Engineer: The target is a nuclear transport factor 2 family protein from Actinomycetota.

Target sequence: MAEPEIERLLARYCQRCDDGDWEAFAELFAVDARFVVMGRTSEGRAAIRAFLEGSMPPERRGKHLIAQSDVEVDASGDTAFAVTDFTFVAKVDGGYAITSAGRYHDDLRRDAGGEWRFARREIRFL

Starting nanobody, numbered sequentially along its chain: EVQLVESGGGVVQPGGSLRLSCVASRITGNLINMAWYRQTPGNQRDWLATIAQTGVTTYADSVKGRFTVSRDNAKNTVYLQMNSLRPEDTALYYCRDEFFGYWGQGTLVTVSS

Co-folded model of the target and the binder:
């Protein structure tokens, strides 16, 4: 079943980004992947890593929390869509707060080795 | 591509107040996370306050209780209300788009004794 592997990919994005594990984070993306935010596109692993690393310096790290994803695997079994609600929780004075919320729109692709990767992720903020 | 323009700086006596504005243009959609910084000559830019996409605010200890950050998403504008100003608040004040990393050109605040 592809869906548990896809759910794992979606969870790993959150954890690797939150931990600043940028080498392992970049591997979640296909080599030609696209990352889209409000009309800005980052193409390829290096550009995607540079964008996310720049937006997530150590002092602004927190937790990406995702809801259960709505996943649709294509008849081929090699491509899929996922739509996932997210919130980002960060430290504030004396506690934690939700500092952003939105929705991920993902195109996913299974590579020749059987590994699921992001082909495209788009963030749409609430 | 996003352009940030600060305004509202000027000369004020100690104990006085100023309100800074930061207007964003060339933006697709609403502002996400926005922040205010200040810089004195020969020093790094110091973070002062952030207002998150959700409206949550955070402040540096040096300004907490005196400065208030707010936003008007309909105008793509962020404000910094500065009260009880001190000579040590004299600086060039910048707004920053914390998500994309864009900076404004700065507005000068001088608190003269």
């Amino acid at each position: 079943m592809a869906e548990p592997e896809i759910e794992r990919l979606l969870a790993r994005y959150c954890q690797r980004c939150d931990d600043g594990d940028w080498e392992a984070f970049a591997e979640l993306f296909a080599v030609d992947a696209r990352f889209v935010v409000m009309g800005r596109t980052s193409e390829g692993r290096a550009a995607i890593r540079a964008f996310l690393e720049g937006s997530m310096p150590p002092e602004r790290r927190g937790k990406h929390l995702i809801a259960q994803s709505d996943v649709e695997v294509d008849a081929s079994g090699d491509t899929a869509f996922a739509v996932t609600d997210f919130t980002f929780v960060a430290k504030v004075d004396g506690g934690y707060a939700i500092t952003s919320a939105g929705r991920y729109h993902d195109d996913l692709r299974r590579d020749a080795g059987g590994e699921w990767r992001f082909a495209r992720r788009e963030i749409r903020f609430l | 591509e996003v352009q940030l323009v600060e305004s509202g700086g000027g000369v004020v006596q100690p104990g006085g107040s100023l309100r800074l504005s930061c207007v964003a243009s060339r933006i697709t959609g609403n502002l996400i996370n926005m922040a205010w910084y200040r810089q004195t000559p020969g020093n790094q830019r110091d973070w002062l306050a952030t207002i998150a996409q959700t409206g949550v605010t955070t402040y540096a200890d040096s300004v907490k209780g005196r400065f208030t950050v707010s936003r008007d998403n309909a105008k793509n504008t962020v404000y910094l209300q500065m009260n009880s100003l001190r000579p040590e608040d004299t600086a060039l004040y910048y707004c920053r788009d914390e998500f994309f990393g864009y900076w404004g050109q700065g507005t000068l605040v001088t608190v003269s004794s």

Analyst: All structures and binding effects here are computed, not measured.

Engineer: What does Gly101→Gln do in the binder's CDR3?

Analyst: It is predicted to improve binding and becomes the baseline. Glycine has no steady contact, whereas glutamine hydrogen-bonds to the backbone of target Phe51 and rests against Gly54, both helical residues. Binder Tyr102 also gains a hydrogen bond to target Arg40. The longer reach of a polar side chain probably explains the benefit.

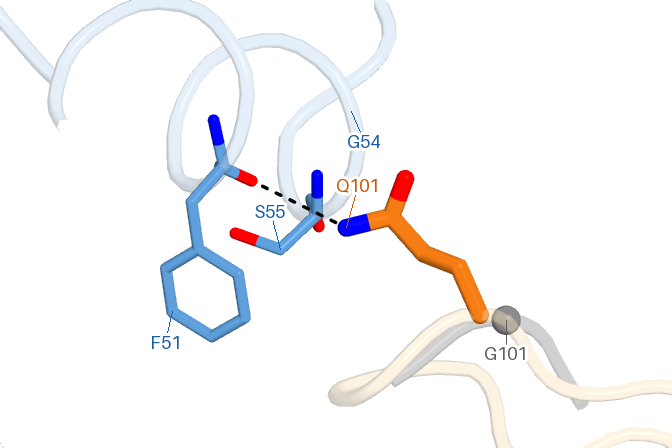
Gly101→Gln near target Phe51, Gly54 and Ser55, with the old residue gray, the new one orange and target residues blue. Here and below, any dashes link polar atoms that lie close in one sampled model; the description keeps to bonds found in a majority of the models.

Engineer: What about Ile32→Leu/Phe99→Ile, in CDR1 and CDR3?

Analyst: This mutant ranks worse. Binder Phe99 lies against a hydrophobic patch of target Val37, Phe51 and Phe125, which the smaller isoleucine only grazes. Leu32 keeps target Phe125 but loses Met38, and the backbone hydrogen bond between binder Thr54 and target Thr99 disappears. Looser packing is a likely cause, though either substitution could be responsible.

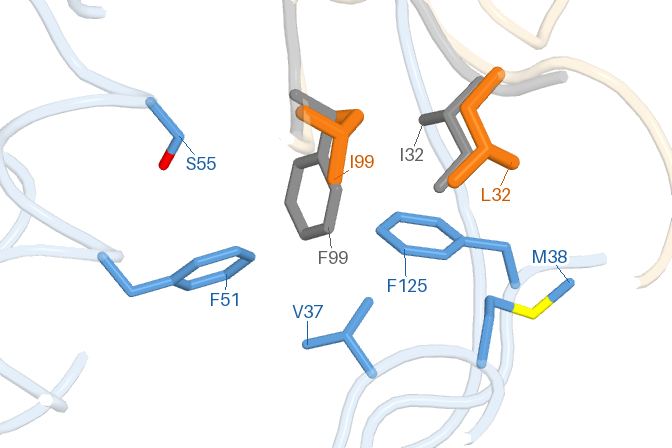
Ile32→Leu/Phe99→Ile with target Val37, Met38, Phe51 and Phe125.

Engineer: And Gln53→Met/Val56→Met in CDR2?

Analyst: Predicted binding is weaker. Binder Gln53 hydrogen-bonds to the backbone of target Ala101 and Leu126, which methionine, lacking the amide, does not. Binder positions 53 and 54 also lose their backbone pairing with target Thr99. Met56 touches target Ala97 just as valine does, so the contacts point toward position 53 without isolating it.

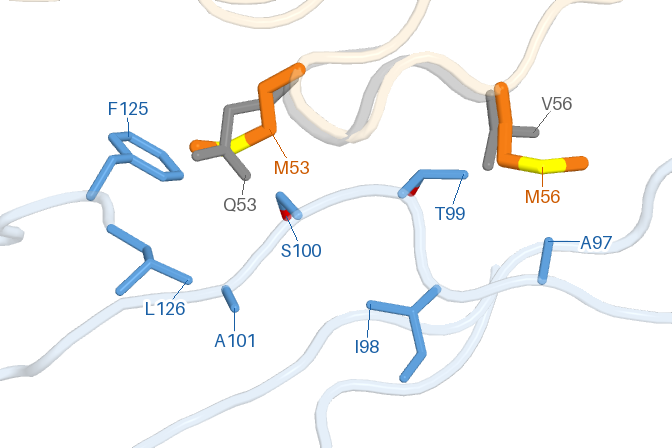
Gln53→Met/Val56→Met with target Ala97, Thr99, Ala101 and Leu126.

Engineer: How does Thr58→Arg fare, further along CDR2?

Analyst: It ranks about the same, so the baseline keeps threonine. Both side chains lean on target Val92, and the added positive charge finds no steady partner.

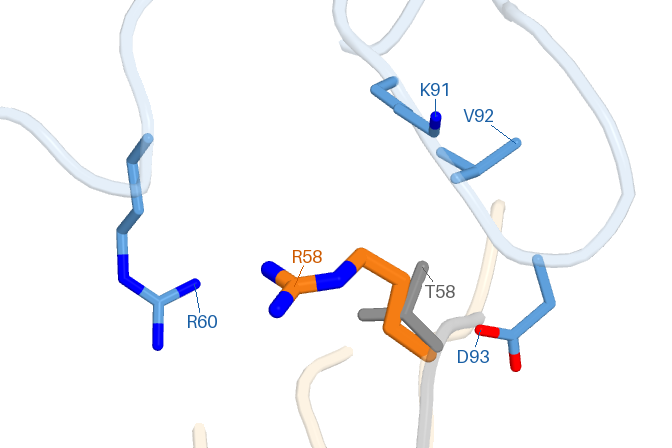
Thr58→Arg near target Lys91, Val92 and Asp93.

Engineer: What happens with Ile32→Leu/Ala52→Ile, spanning CDR1 and CDR2?

Analyst: It ranks far worse. In the baseline, binder Ile32 touches target Met38 and Phe125, and binder Ala52 touches target Thr99. The mutant cannot be placed reliably on the target, so there are no new contacts to explain the drop.

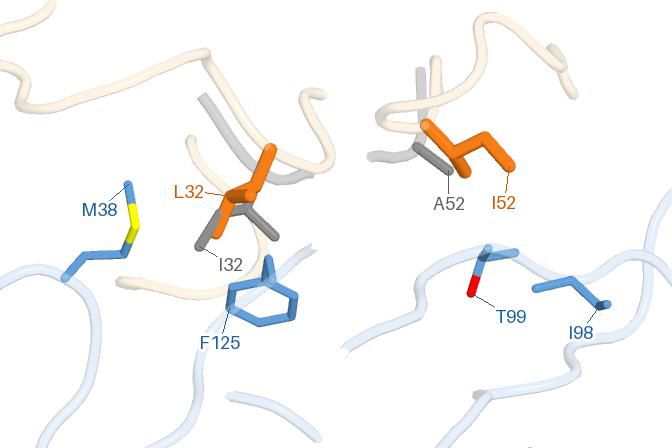
Ile32→Leu/Ala52→Ile with target Met38, Thr99 and Phe125.

Engineer: And Ile32→Leu/Gln53→Ile?

Analyst: Predicted binding is much weaker. Leu32 retains both target Met38 and Phe125 this time. Ile53 still touches target Ser100 and Phe125, but glutamine's hydrogen bonds are gone, as is the backbone pairing of binder Thr54 with target Thr99. This suggests that nonpolar contact cannot replace the bonds along that target strand.

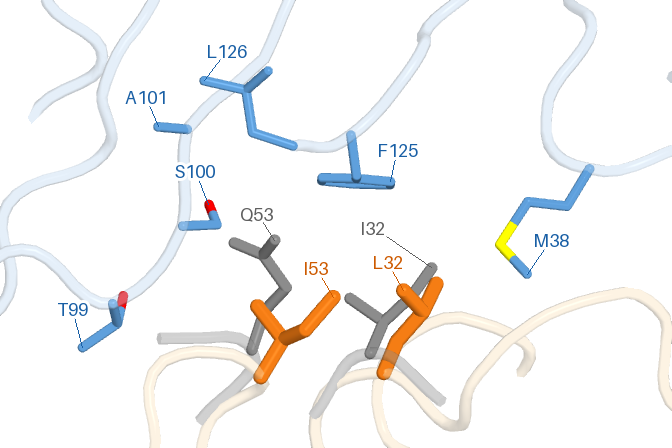
Ile32→Leu/Gln53→Ile with target Met38, Thr99, Ser100 and Phe125.

Engineer: What comes of Asn33→Ser/Ala52→Phe, in CDR1 and CDR2?

Analyst: The pair is predicted to be helpful, and both substitutions join the baseline. Binder Asn33 only brushes target Thr99, and serine has no steady contact. Phe52 meets that same threonine with a broad ring in place of a methyl group, while binder Thr58 gains a hydrogen bond to target Asp93. The ring may fill space better, perhaps with room made by serine, but their effects cannot be separated.

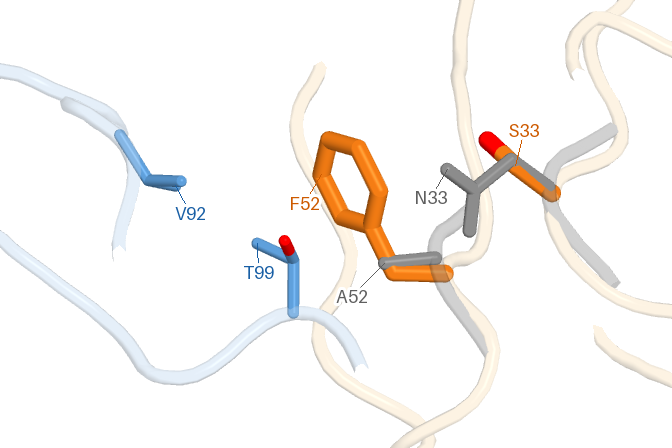
Asn33→Ser/Ala52→Phe near target Val92 and Thr99.

Engineer: What does Tyr59→Thr do at the end of CDR2?

Analyst: It is predicted to be harmless, but brings no gain and is not kept. Either residue makes only glancing contact with target Asp93, so little seems to depend on the ring.

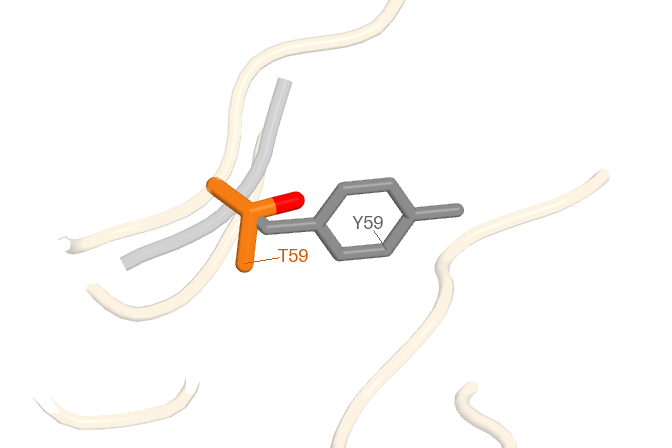
Tyr59→Thr, with no target residue close enough to be drawn.

Engineer: And Thr58→Arg/Tyr59→Thr together?

Analyst: Predicted binding is stronger, making this the baseline. Position 58 trades its hydrogen bond to target Asp93 for contact with Lys91 and Val92, while binder Thr59 now bonds to Asp93 through both backbone and side chain. Binder Phe52 also reaches target Val92, and binder Thr54 and Val56 add contacts with target Thr99. Neither substitution helps alone, which suggests cooperation, although the lone Arg58 mutant has an earlier baseline.

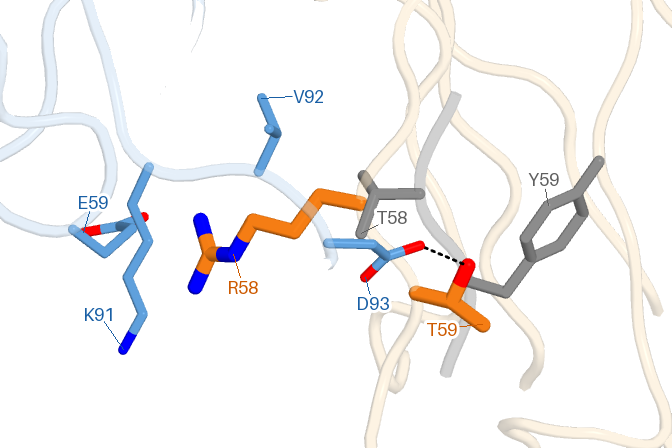
Thr58→Arg/Tyr59→Thr with target Lys91, Val92 and Asp93.

Engineer: How about Arg58→Trp/Glu98→Gln, in CDR2 and CDR3?

Analyst: This is predicted to impair binding. Neutral Gln98 still touches target Arg60 but loses glutamate's salt bridge. Trp58 covers target Lys91, Val92 and Asp93, yet binder Thr57 and Thr59 lose backbone hydrogen bonds to Asp93, and binder Asp61 comes close to that like charge. Either disturbance could account for the loss.

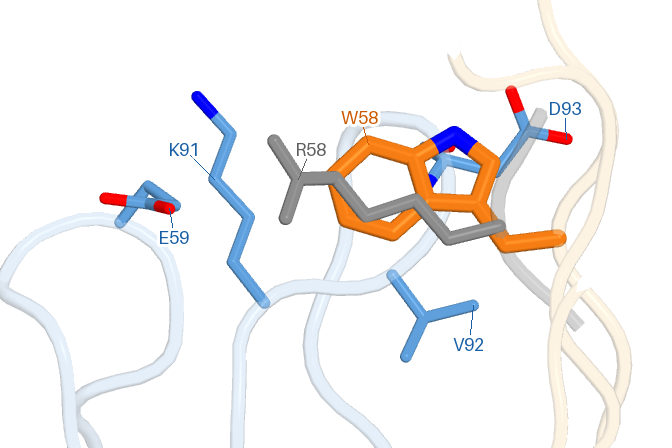
Arg58→Trp near target Lys91, Val92 and Asp93.

Engineer: What about Glu98→Thr/Phe99→Leu, both in CDR3?

Analyst: The mutant ranks worse. Thr98 only skims target Arg60, with no salt bridge, and Leu99 keeps target Phe51 and Phe125 but loses Val37. A repulsion between binder Arg96 and target Arg60 also disappears, apparently without making up for those losses.

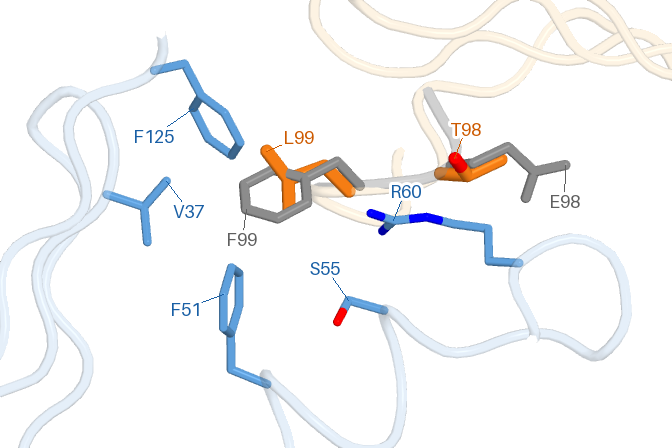
Glu98→Thr/Phe99→Leu with target Val37, Phe51, Arg60 and Phe125.

Engineer: What does Arg58→Ile do by itself?

Analyst: It is predicted to be harmful. Isoleucine touches target Val92 but no longer reaches Lys91. Binder Phe52 loses Val92, and binder Thr54 and Val56 lose their added contacts with target Thr99. In this baseline, arginine's long side chain seems to help seat the rest of CDR2.

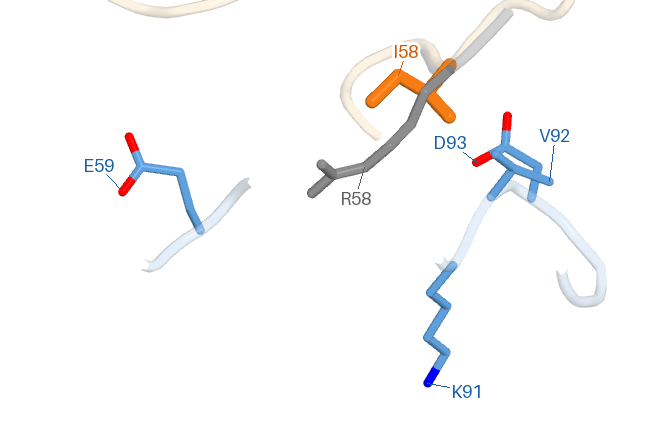
Arg58→Ile near target Lys91, Val92 and Asp93.

Engineer: And Thr59→Tyr/Phe99→Trp?

Analyst: That ranks far worse. Tyr59 keeps the backbone hydrogen bond to target Asp93 but loses the side-chain one, and binder Phe52, Val56 and Thr57 also shed contacts. Trp99 holds the hydrophobic patch and adds target Ser55 and Ile123, so touching more residues is no guarantee of improvement. The larger ring may shift the binder, but its share of the loss is unclear.

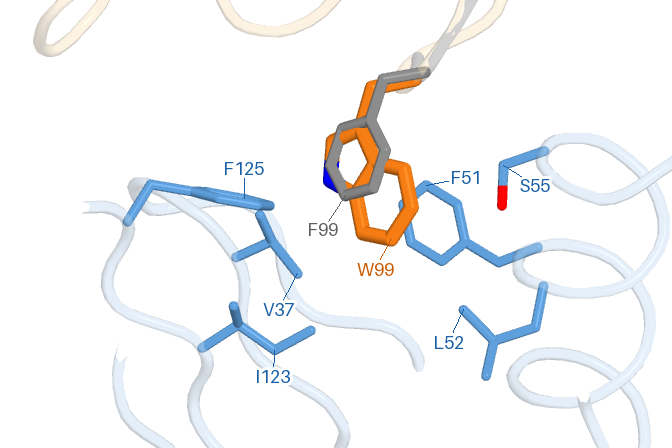
Phe99→Trp among target Val37, Phe51, Ser55, Ile123 and Phe125.

Engineer: How does Thr59→Glu compare with the baseline?

Analyst: Predicted binding is weaker. Threonine's hydrogen bonds to target Asp93 vanish, and glutamate finds no steady contact, plausibly because the two carboxylates repel. Binder Thr57 loses its backbone pairing with Asp93, and binder Phe52 and Val56 lose some packing too.

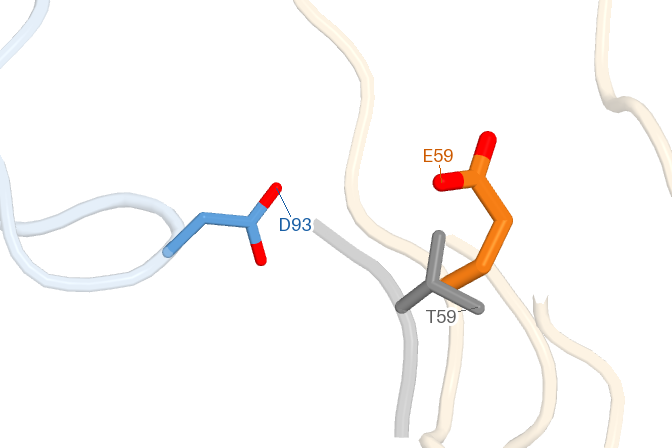
Thr59→Glu near target Asp93.

Engineer: What about Phe52→Tyr?

Analyst: Predicted binding is essentially unchanged, and phenylalanine stays. Both rings lie against target Val92 and Thr99, and the hydroxyl adds no evident interaction.

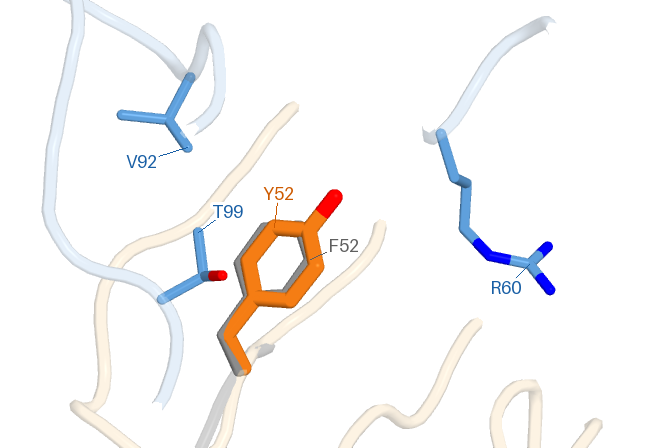
Phe52→Tyr with target Arg60, Val92 and Thr99.

Engineer: And Gln53→Met/Arg58→Leu?

Analyst: The pair is predicted to impair binding. Met53 touches target Ser100, Phe125 and Leu126 but makes none of glutamine's hydrogen bonds, and binder Thr54 loses its bonds to target Thr99. Leu58 keeps target Val92 and loses Lys91. Both patterns echo earlier mutants, so both may contribute.

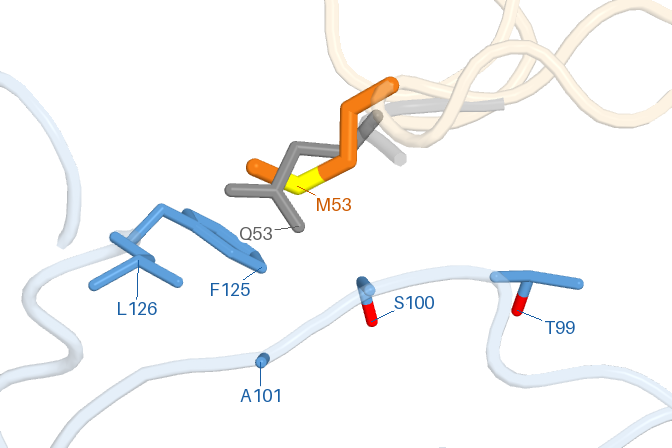
Gln53→Met with target Thr99, Ser100, Ala101, Phe125 and Leu126.

Engineer: What happens with Thr54→Trp/Phe99→Tyr?

Analyst: It ranks worse. Trp54 extends its contact to target Ala101 and Leu126 but gives up threonine's hydrogen bonds to Ile98 and Thr99. Neighboring binder Gln53 loses its bonds to target Thr99 and Ala101, perhaps through crowding. Tyr99 keeps the hydrophobic patch and adds target Ser55, and binder Asn30 gains a bond to the backbone of target Leu126, but these apparently do not compensate.

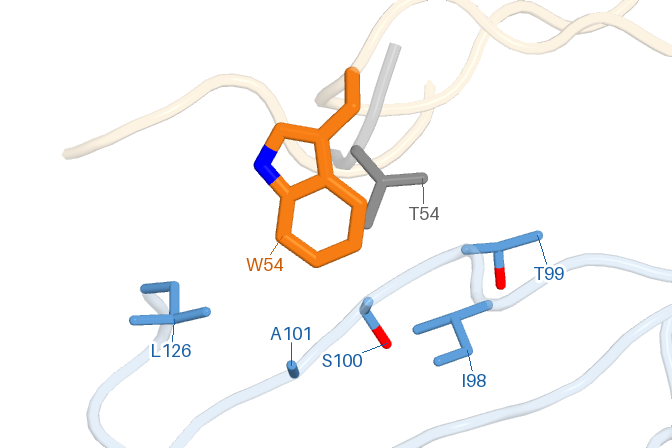
Thr54→Trp with target Ile98, Thr99, Ala101 and Leu126.

Engineer: Which design is best overall?

Analyst: The one carrying Asn33→Ser/Ala52→Phe/Thr58→Arg/Tyr59→Thr/Gly101→Gln. It ranks far better than the start, and its interface is predicted with confidence.

Its sequence is: EVQLVESGGGVVQPGGSLRLSCVASRITGNLISMAWYRQTPGNQRDWLATIFQTGVTRTADSVKGRFTVSRDNAKNTVYLQMNSLRPEDTALYYCRDEFFQYWGQGTLVTVSS

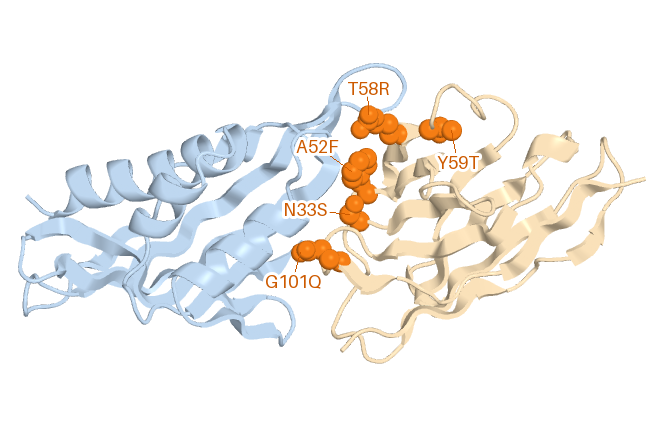
The final complex, with the target pale blue, the binder pale orange and side chains that differ from the start as orange spheres.

Engineer: What does this target want from a binder?

Analyst: The predictions favor a CDR2 that hydrogen-bonds along the target strand around Thr99, using the amide of binder Gln53 and the small, polar Thr54. Beside them, they favor phenylalanine or tyrosine at binder position 52, seen only with Ser33. The target loop from Lys91 to Asp93 suits a long arginine at binder position 58, paired with a hydrogen-bonding threonine at 59.

In CDR3, they favor an acidic Glu98 facing target Arg60, Phe99 on the patch of target Val37, Phe51 and Phe125, and Gln101 reaching the target helix backbone. Binder Ile32 and Phe100 extend the nonpolar contact around target Met38.

They disfavor an acid at binder position 59 and isoleucine at 58. On the less direct evidence of paired substitutions, they also argue against nonpolar residues at 53, bulk at 54, leucine at 32, isoleucine at 52, removing the charge at 98 and replacing Phe99, particularly where extra packing comes at the cost of hydrogen bonds to the target backbone.